# Shaping a minibinder for a Pseudomonas ABM domain-containing protein

The target, a Pseudomonas ABM domain-containing protein: MRSSDPCTPFSQFVEFVVDPLHVQDLVTALIARVERFTCLCPGFISAQVHVSEAGDRVLMQLSWPSRQYSELAIERSQTAEPDLLHLARQHHASALLFSTFNAVAQVCAVPAVEGRGQ

The starting binder, 65 residues in three helices: SEVEELKRRSAEIERRMGDGFDRVMRRKFERAEREAGESPEARREFEELLALMENSVAYYEAAAQ

Computed backbone of the complex, before any changes:
């Protein structure tokens, strides 16, 4: 129940370097994969997909409660779903870049109607 | 052989990436390499993934200049 307890969220960033002509199809495929597979993995917190202003990079951020949850999701993906390498090839990405981070802080604007803690 | 050449390319990429290869990618890459001998289709898929990794390493190296 205490999502704000000392567990530090773990962030995965996946970046595709891709021709702008292929960006929309790649984004659609990434969202579909998240909706079909990734969001069903135990511990999944969120996914955000971004397109660079130049339109030639797609950056996906996945958040998990810990590295261990992300590694369990990886184990599941090896047996049951199209992997990100295949998606990168399918959409002609010229590079696929991975990084991971421990999230140490999050600061948000205070929305007027946000039901915080409800 | 085609598989042996792919293994040489794979070992070279692993050296250039060092610890920069994400653990996820390393496991998937290693699985594809093991499966490459099972069929022509699996070999072709591994070759395509290897080419992607070679381009990614070049991208990292260019960005580090």
């Amino acid at each position: 129940m205490r999502s704000s307890d000392p567990c530090t969220p773990f962030s995965q960033f996946v970046e595709f370097v891709v021709d702008p002509l292929h960006v929309q199809d790649l984004v659609t495929a990434l969202i579909a994969r998240v909706e079909r597979f990734t969001c069903l993995c135990p511990g999944f917190i969120s996914a955000q997909v971004h397109v660079s202003e130049a339109g030639d990079r797609v950056l996906m951020q996945l958040s998990w409660p810990s590295r261990q949850y992300s590694e369990l999701a990886i184990e599941r993906s090896q047996t049951a779903e199209p992997d990100l390498l295949h998606l990168a090839r399918q959409h002609h990405a010229s590079a696929l870049l991975f990084s991971t981070f421990n999230a140490v802080a999050q600061v948000c604007a205070v929305p007027a109607v946000e039901g915080r803690g409800q | 052989s085609e598989v042996e050449e792919l293994k040489r390319r794979s070992a070279e990429i692993e050296r250039r990436m060092g610890d920069g290869f994400d653990r996820v990618m390393r496991r998937k890459f290693e699985r594809a390499e093991r499966e490459a001998g099972e069929s022509p289709e699996a070999r072709r898929e591994f070759e395509e993934l290897l080419a992607l990794m070679e381009n990614s390493v070049a991208y990292y190296e260019a960005a580090a200049q």

The site combines a largely nonpolar target strand, Ala95 through Phe98, with helices bearing greasy Ile74 and Leu85 and charged Arg67, Glu71, Glu75 and Arg89. The binder meets it with its second and third helices. Every structure and effect described here comes from computational prediction rather than measurement.

Each mutant is built from the incumbent, the best binder so far, and compared with it.

## 1. What does Ser56→Asp do?

It is predicted to diminish binding. Ser56, on helix 3, rests against target Ala95 and hydrogen-bonds to the backbone of target Leu96. The mutant cannot be placed reliably, perhaps because aspartate brings an unpaired charge against the strand.

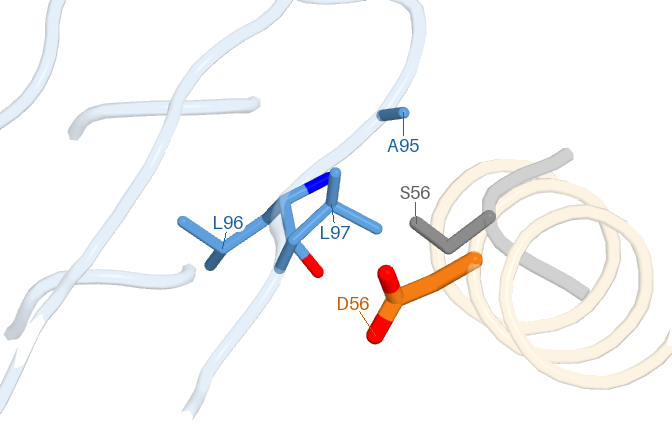
Ser56→Asp, with the old side chain gray, the new one orange, and target Ala95, Leu96 and Leu97 blue. Throughout, dashed lines are the polar contacts of just the one model drawn; the text goes by what most predictions agree on, which may be fewer bonds.

## 2. How do Asp22→Leu and Tyr59→Arg fare together?

Predicted affinity hardly moves, so the incumbent stays. On helix 2, Leu22 loses the aspartate's contact with target Phe98. On helix 3, Arg59 still meets target Val17 but leaves Leu97, and a like-charge encounter replaces the hydrogen bond to target Arg57.

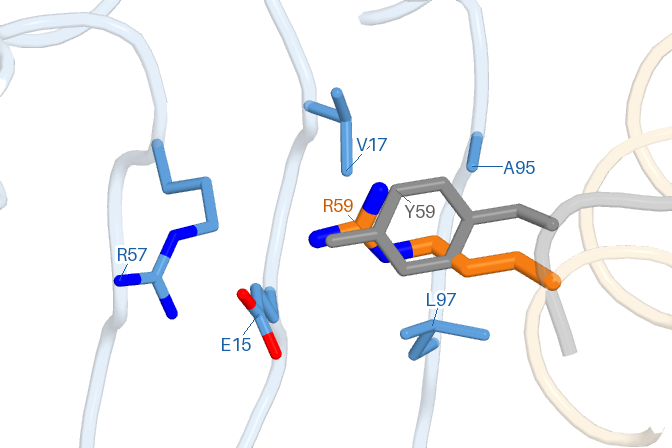
Tyr59→Arg beside target Val17, Arg57 and Leu97.

## 3. What about Arg23→Lys, Leu52→Tyr and Ser56→Phe?

The modelled interaction gets weaker, with no dependable binding geometry. In the incumbent, Arg23 of helix 2 pairs with target Glu71, while Leu52 and Ser56 lie against target Ala95 and Leu96. Two aromatic rings may crowd that strand, though no mutation is isolated.

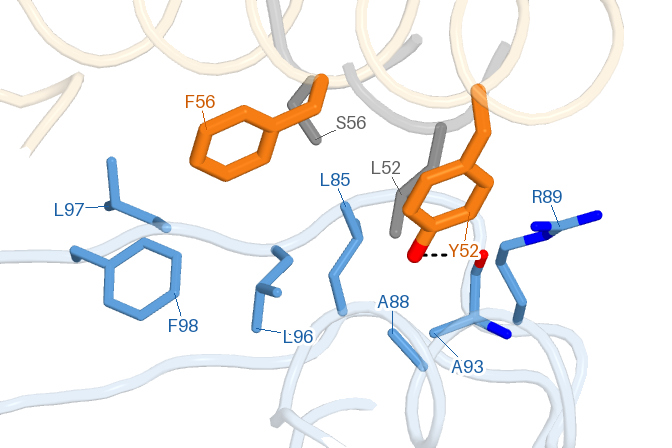
Leu52→Tyr and Ser56→Phe near target Leu85, Leu96 and Phe98.

## 4. What follows from Arg31→Lys with Leu52→Glu?

Predicted affinity decreases, and the binder's position becomes uncertain. Arg31, on helix 2, only grazes target Gln78, whereas Leu52 covers target Ala95 and Leu96. Placing a charge on that nonpolar patch is the likelier cause.

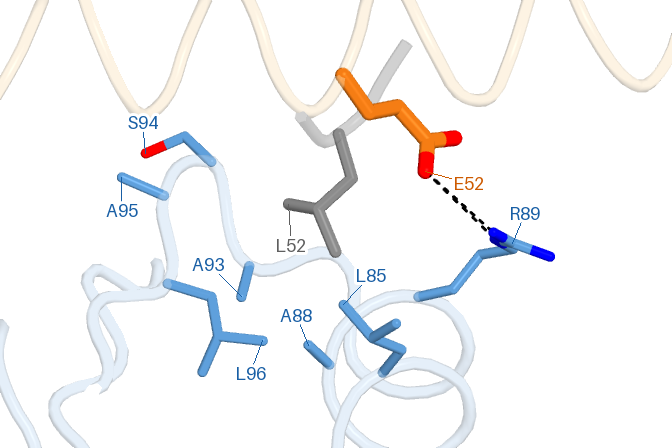
Leu52→Glu facing target Leu85, Ala95 and Leu96.

## 5. How does Glu45→Leu combine with Ser56→Asp?

The pair is predicted to be damaging, and no clear docking emerges. Glu45, on helix 3, has no consistent target partner to lose. Since Asp56 behaves similarly alone, it could account for the result.

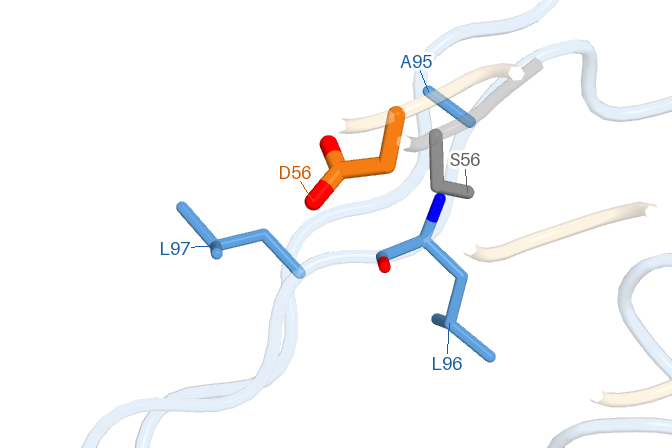
Ser56→Asp against target Ala95, Leu96 and Leu97.

## 6. What is the effect of Lys28→Arg?

It is predicted to be tolerated, but is not carried forward. Lys28, on helix 2, skims target Asp83 and Leu85. Arginine settles against both and forms a salt bridge with the aspartate, a pairing whose benefit may be offset by lost hydration.

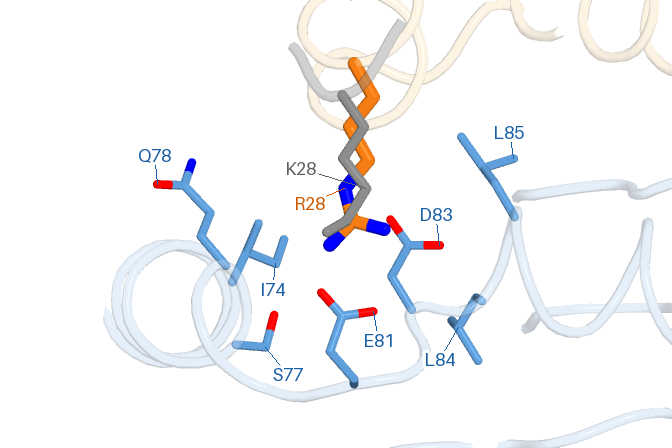
Lys28→Arg near target Asp83 and Leu85.

## 7. What happens with Asp22→Leu, Met53→Phe and Tyr59→Arg?

The modelled interaction gets much stronger, and this mutant becomes the incumbent. Leu22 offers target Phe98 a nonpolar partner in place of a charge, and Arg59 lies along target Val17 and Leu97, despite nearby Arg57. Binder Phe21 gains contacts with target Gln12, Val14 and Ile74, while Ser56 leaves target Ala95.

Only Phe53, on helix 3, distinguishes this from mutant 2, yet it makes no lasting contact, where methionine brushes target Leu96. Its influence here is presumably indirect.

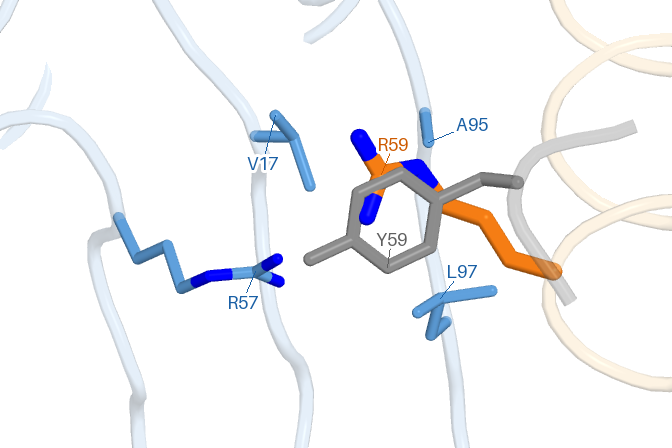
Tyr59→Arg among target Val17, Arg57, Ala95 and Leu97.

## 8. Where do Asp19→Gly and Tyr60→Glu lead?

They are predicted to diminish binding. Gly19, in the loop before helix 2, gives up light contact with target Phe98 through Thr100. Glu60, on helix 3, still touches target Leu97 but lacks tyrosine's hydrogen bond to the target Phe98 backbone. That loss or a looser loop could be responsible.

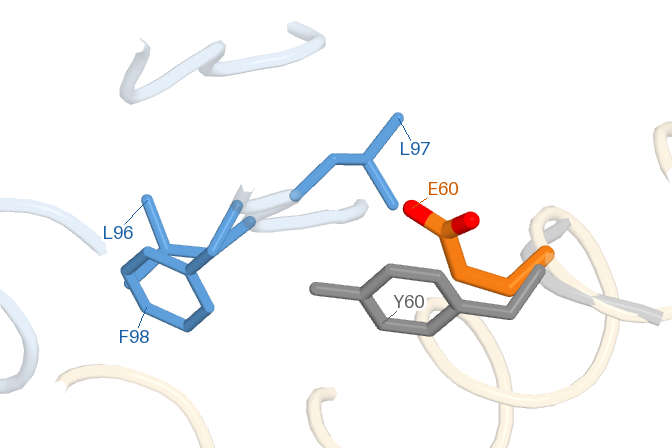
Tyr60→Glu beside target Leu96, Leu97 and Phe98.

## 9. What do Met17→Lys and Phe21→Tyr do?

Predicted affinity increases, and both mutations join the incumbent. On helix 1, Lys17 trades a glancing contact with target Phe98 for a firmer one with Ser99. On helix 2, Tyr21 keeps target Val14, Ile74, Leu84 and Phe98 but drops Gln12, and binder Val24 leaves target Ile74. The ring still appears to suit this greasy hollow, but either mutation could supply the gain.

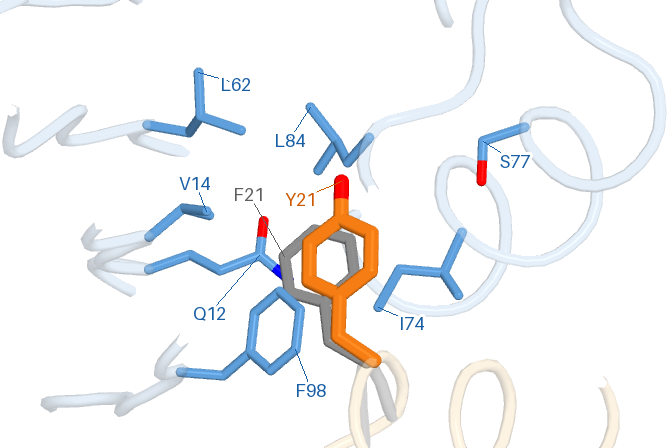
Phe21→Tyr amid target Val14, Ile74, Leu84 and Phe98.

## 10. How does the reversal Phe53→Met fare?

It is predicted to boost binding, giving a new incumbent. Neither side chain steadily touches the target, but neighbouring binder Leu52 gains contact with target Leu96. Flexible methionine may let helix 3 sit more snugly. Set beside mutant 7, this suggests that the preference at position 53 depends on the surrounding sequence.

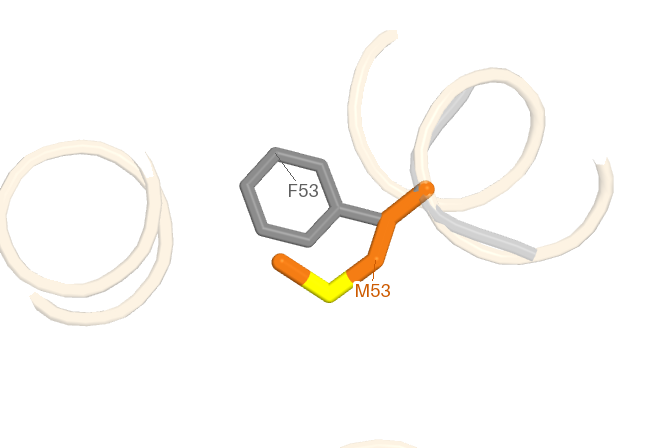
Phe53→Met, with no target residue close enough to draw.

## 11. What comes of Asp19→Leu, Tyr21→Arg and Leu52→Lys?

Predicted affinity decreases sharply, and the complex has no trustworthy arrangement. In the incumbent, Asp19 touches target Thr100, Tyr21 occupies the hollow, and Leu52 covers target Ser94 through Leu96. Charging two largely nonpolar contacts is a plausible cause.

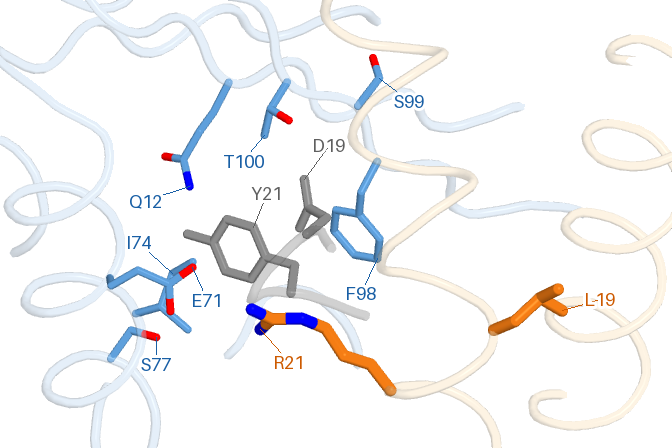
Tyr21→Arg and Asp19→Leu laid onto the earlier design's pose, near target Ile74, Phe98 and Thr100.

## 12. What about Gly18→Met, Arg59→Phe and Tyr60→Val?

The modelled interaction gets far weaker, leaving the docking unresolved. The incumbent's loop hydrogen-bonds through the Gly18 backbone to target Arg67, while Arg59 and Tyr60 cover target Leu97. Methionine may restrict the loop, and valine lacks tyrosine's hydroxyl, but the three effects cannot be separated.

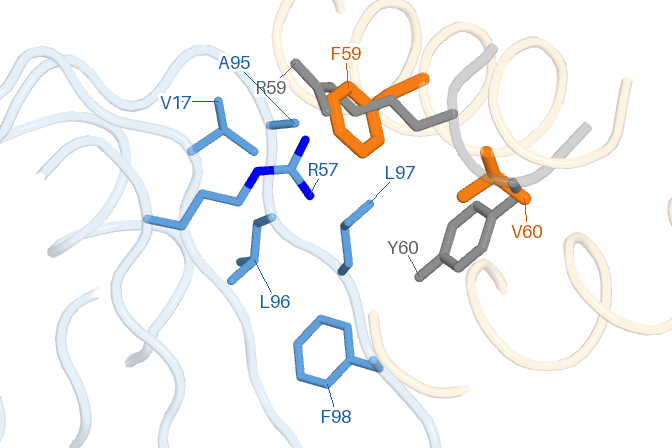
Arg59→Phe and Tyr60→Val near target Val17, Leu97 and Phe98.

## 13. How does Gly37→Ala fare?

Predicted affinity is essentially unchanged, and the incumbent stands. Alanine generally favors helices more than glycine does, but neither engages the target from this helix 2 position.

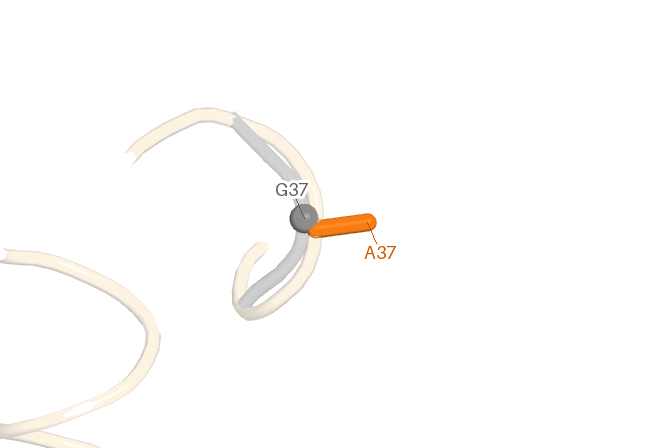
Gly37→Ala, with no target residue in drawing range.

## 14. What happens with Met25→Phe and Ala36→Lys?

These helix 2 mutations are predicted to be tolerated together, and neither is kept. Met25 spans target Leu85, Leu96 and Phe98, whereas phenylalanine retains only Leu85. New contacts from binder Glu48 and Leu49 to target Arg89 may compensate. Position 36 stays off the interface.

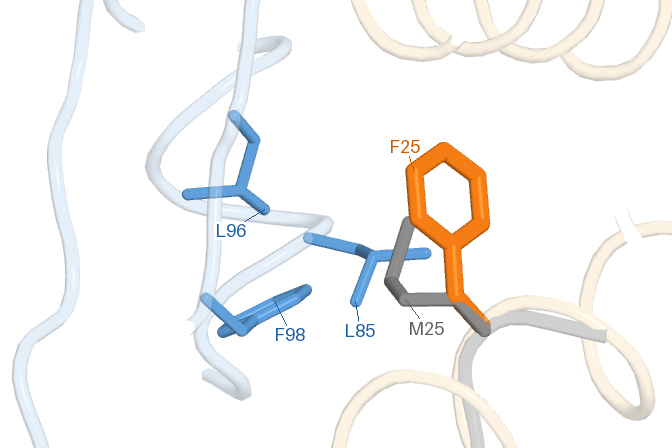
Met25→Phe beside target Leu85, Leu96 and Phe98.

## 15. What does Ala36→Lys do alone?

It is predicted to be very damaging. Neither residue holds a target contact, yet the binder shifts: Lys17, Gly18 and Leu22 lose target Ser99, Arg67 and Phe98, respectively, while Tyr21 finds hydrogen bonds to target Asp83 and the Leu85 backbone. The contacts do not explain why this happens, or why mutant 14 escapes it.

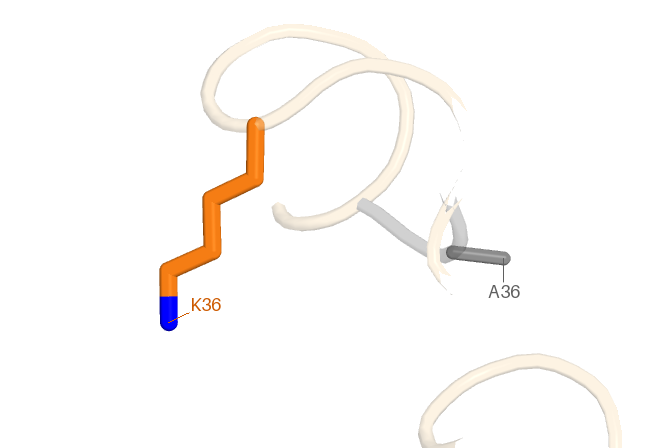
Ala36→Lys, with the old binder laid onto the new pose and no target residue near enough to draw.

## 16. Where do Asp19→Phe, Gly20→Lys and Met25→Phe lead?

They are predicted to diminish binding greatly. Position 19 loses target Thr100, and position 20, on helix 2, no longer brushes target Glu71 and Ile74. Phe25 exchanges target Phe98 for Leu84. Binder Arg23 also loses its salt bridges to target Glu71 and Glu75, suggesting that the added bulk unsettles the start of the helix.

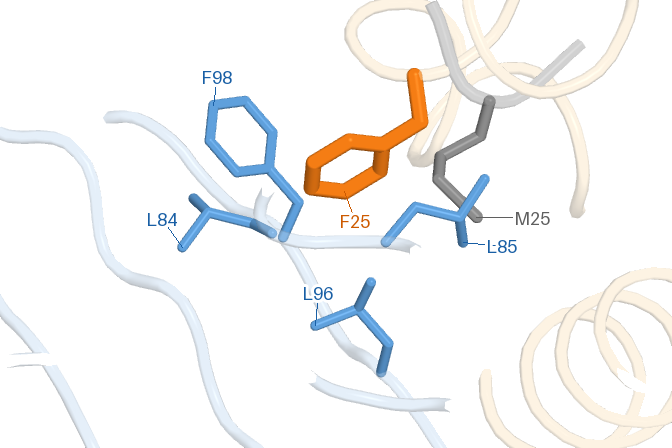
Met25→Phe among target Leu84, Leu85, Leu96 and Phe98.

## 17. How do Tyr21→Val and Glu48→Trp fare?

The modelled interaction gets much weaker. Val21 merely grazes target Phe98, apparently too short to fill tyrosine's hollow. On helix 3, Trp48 spreads over target Leu85, Ala88 and Arg89 but forfeits glutamate's salt bridge to that arginine. Contacts with target Ser99, Arg67 and Glu75 are lost too, and both mutations may contribute.

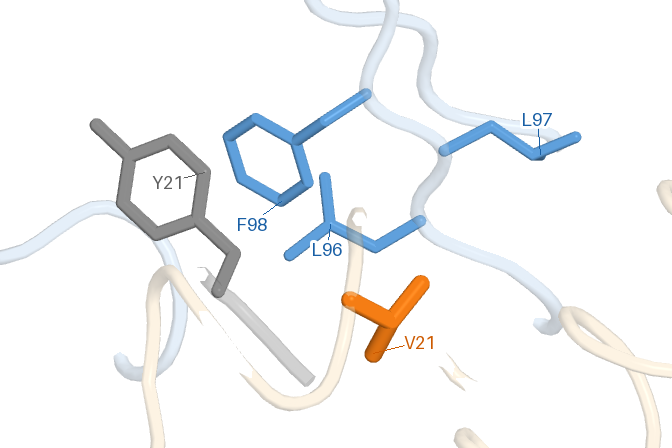
Tyr21→Val near target Leu96, Leu97 and Phe98, with the old binder laid onto the new pose.

## Which design comes out ahead?

Mutant 10 does, with a far stronger modelled interaction than the starting binder. It carries Met17→Lys, Phe21→Tyr, Asp22→Leu and Tyr59→Arg.

Its sequence: SEVEELKRRSAEIERRKGDGYLRVMRRKFERAEREAGESPEARREFEELLALMENSVARYEAAAQ

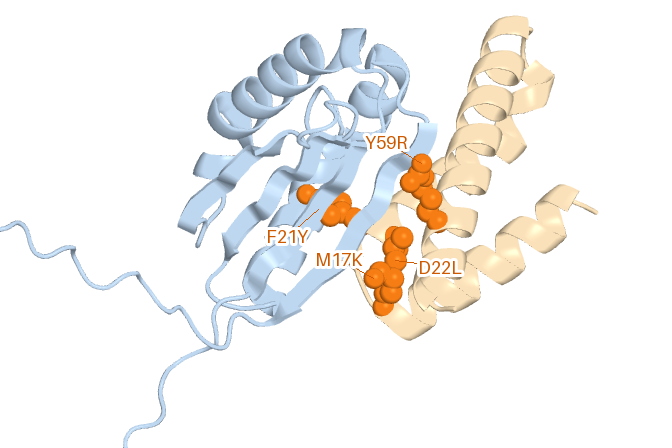
The final complex, with the target pale blue, the binder pale orange, and side chains that differ from the start as orange spheres.

## What does this target want from a binder?

The predictions favor a nonpolar centre: an aromatic ring at binder position 21 against target Val14, Ile74, Leu84 and Phe98, with hydrophobic residues at 22, 25, 49 and 52 covering target Leu85, Leu96 and Phe98. Along the target strand, they favor a small, neutral Ser56 and Tyr60 for hydrogen bonds to the backbone, and a long side chain at 59 over target Val17 and Leu97.

Around that centre, the preferred model pairs opposite charges: binder Arg23 with target Glu71 and Glu75, Arg27 with target Glu75, Lys28 with target Asp83, and Glu45 and Glu48 with target Arg89.

The predictions disfavor aspartate at binder position 56. On the less certain evidence of combined mutations, they also disfavor charge at 21 or 52, a small residue at 21, replacing Tyr60, and added bulk at 18 through 20. Positions off the interface deserve care too, since Lys36 alone and the choice at 53 both alter predicted binding.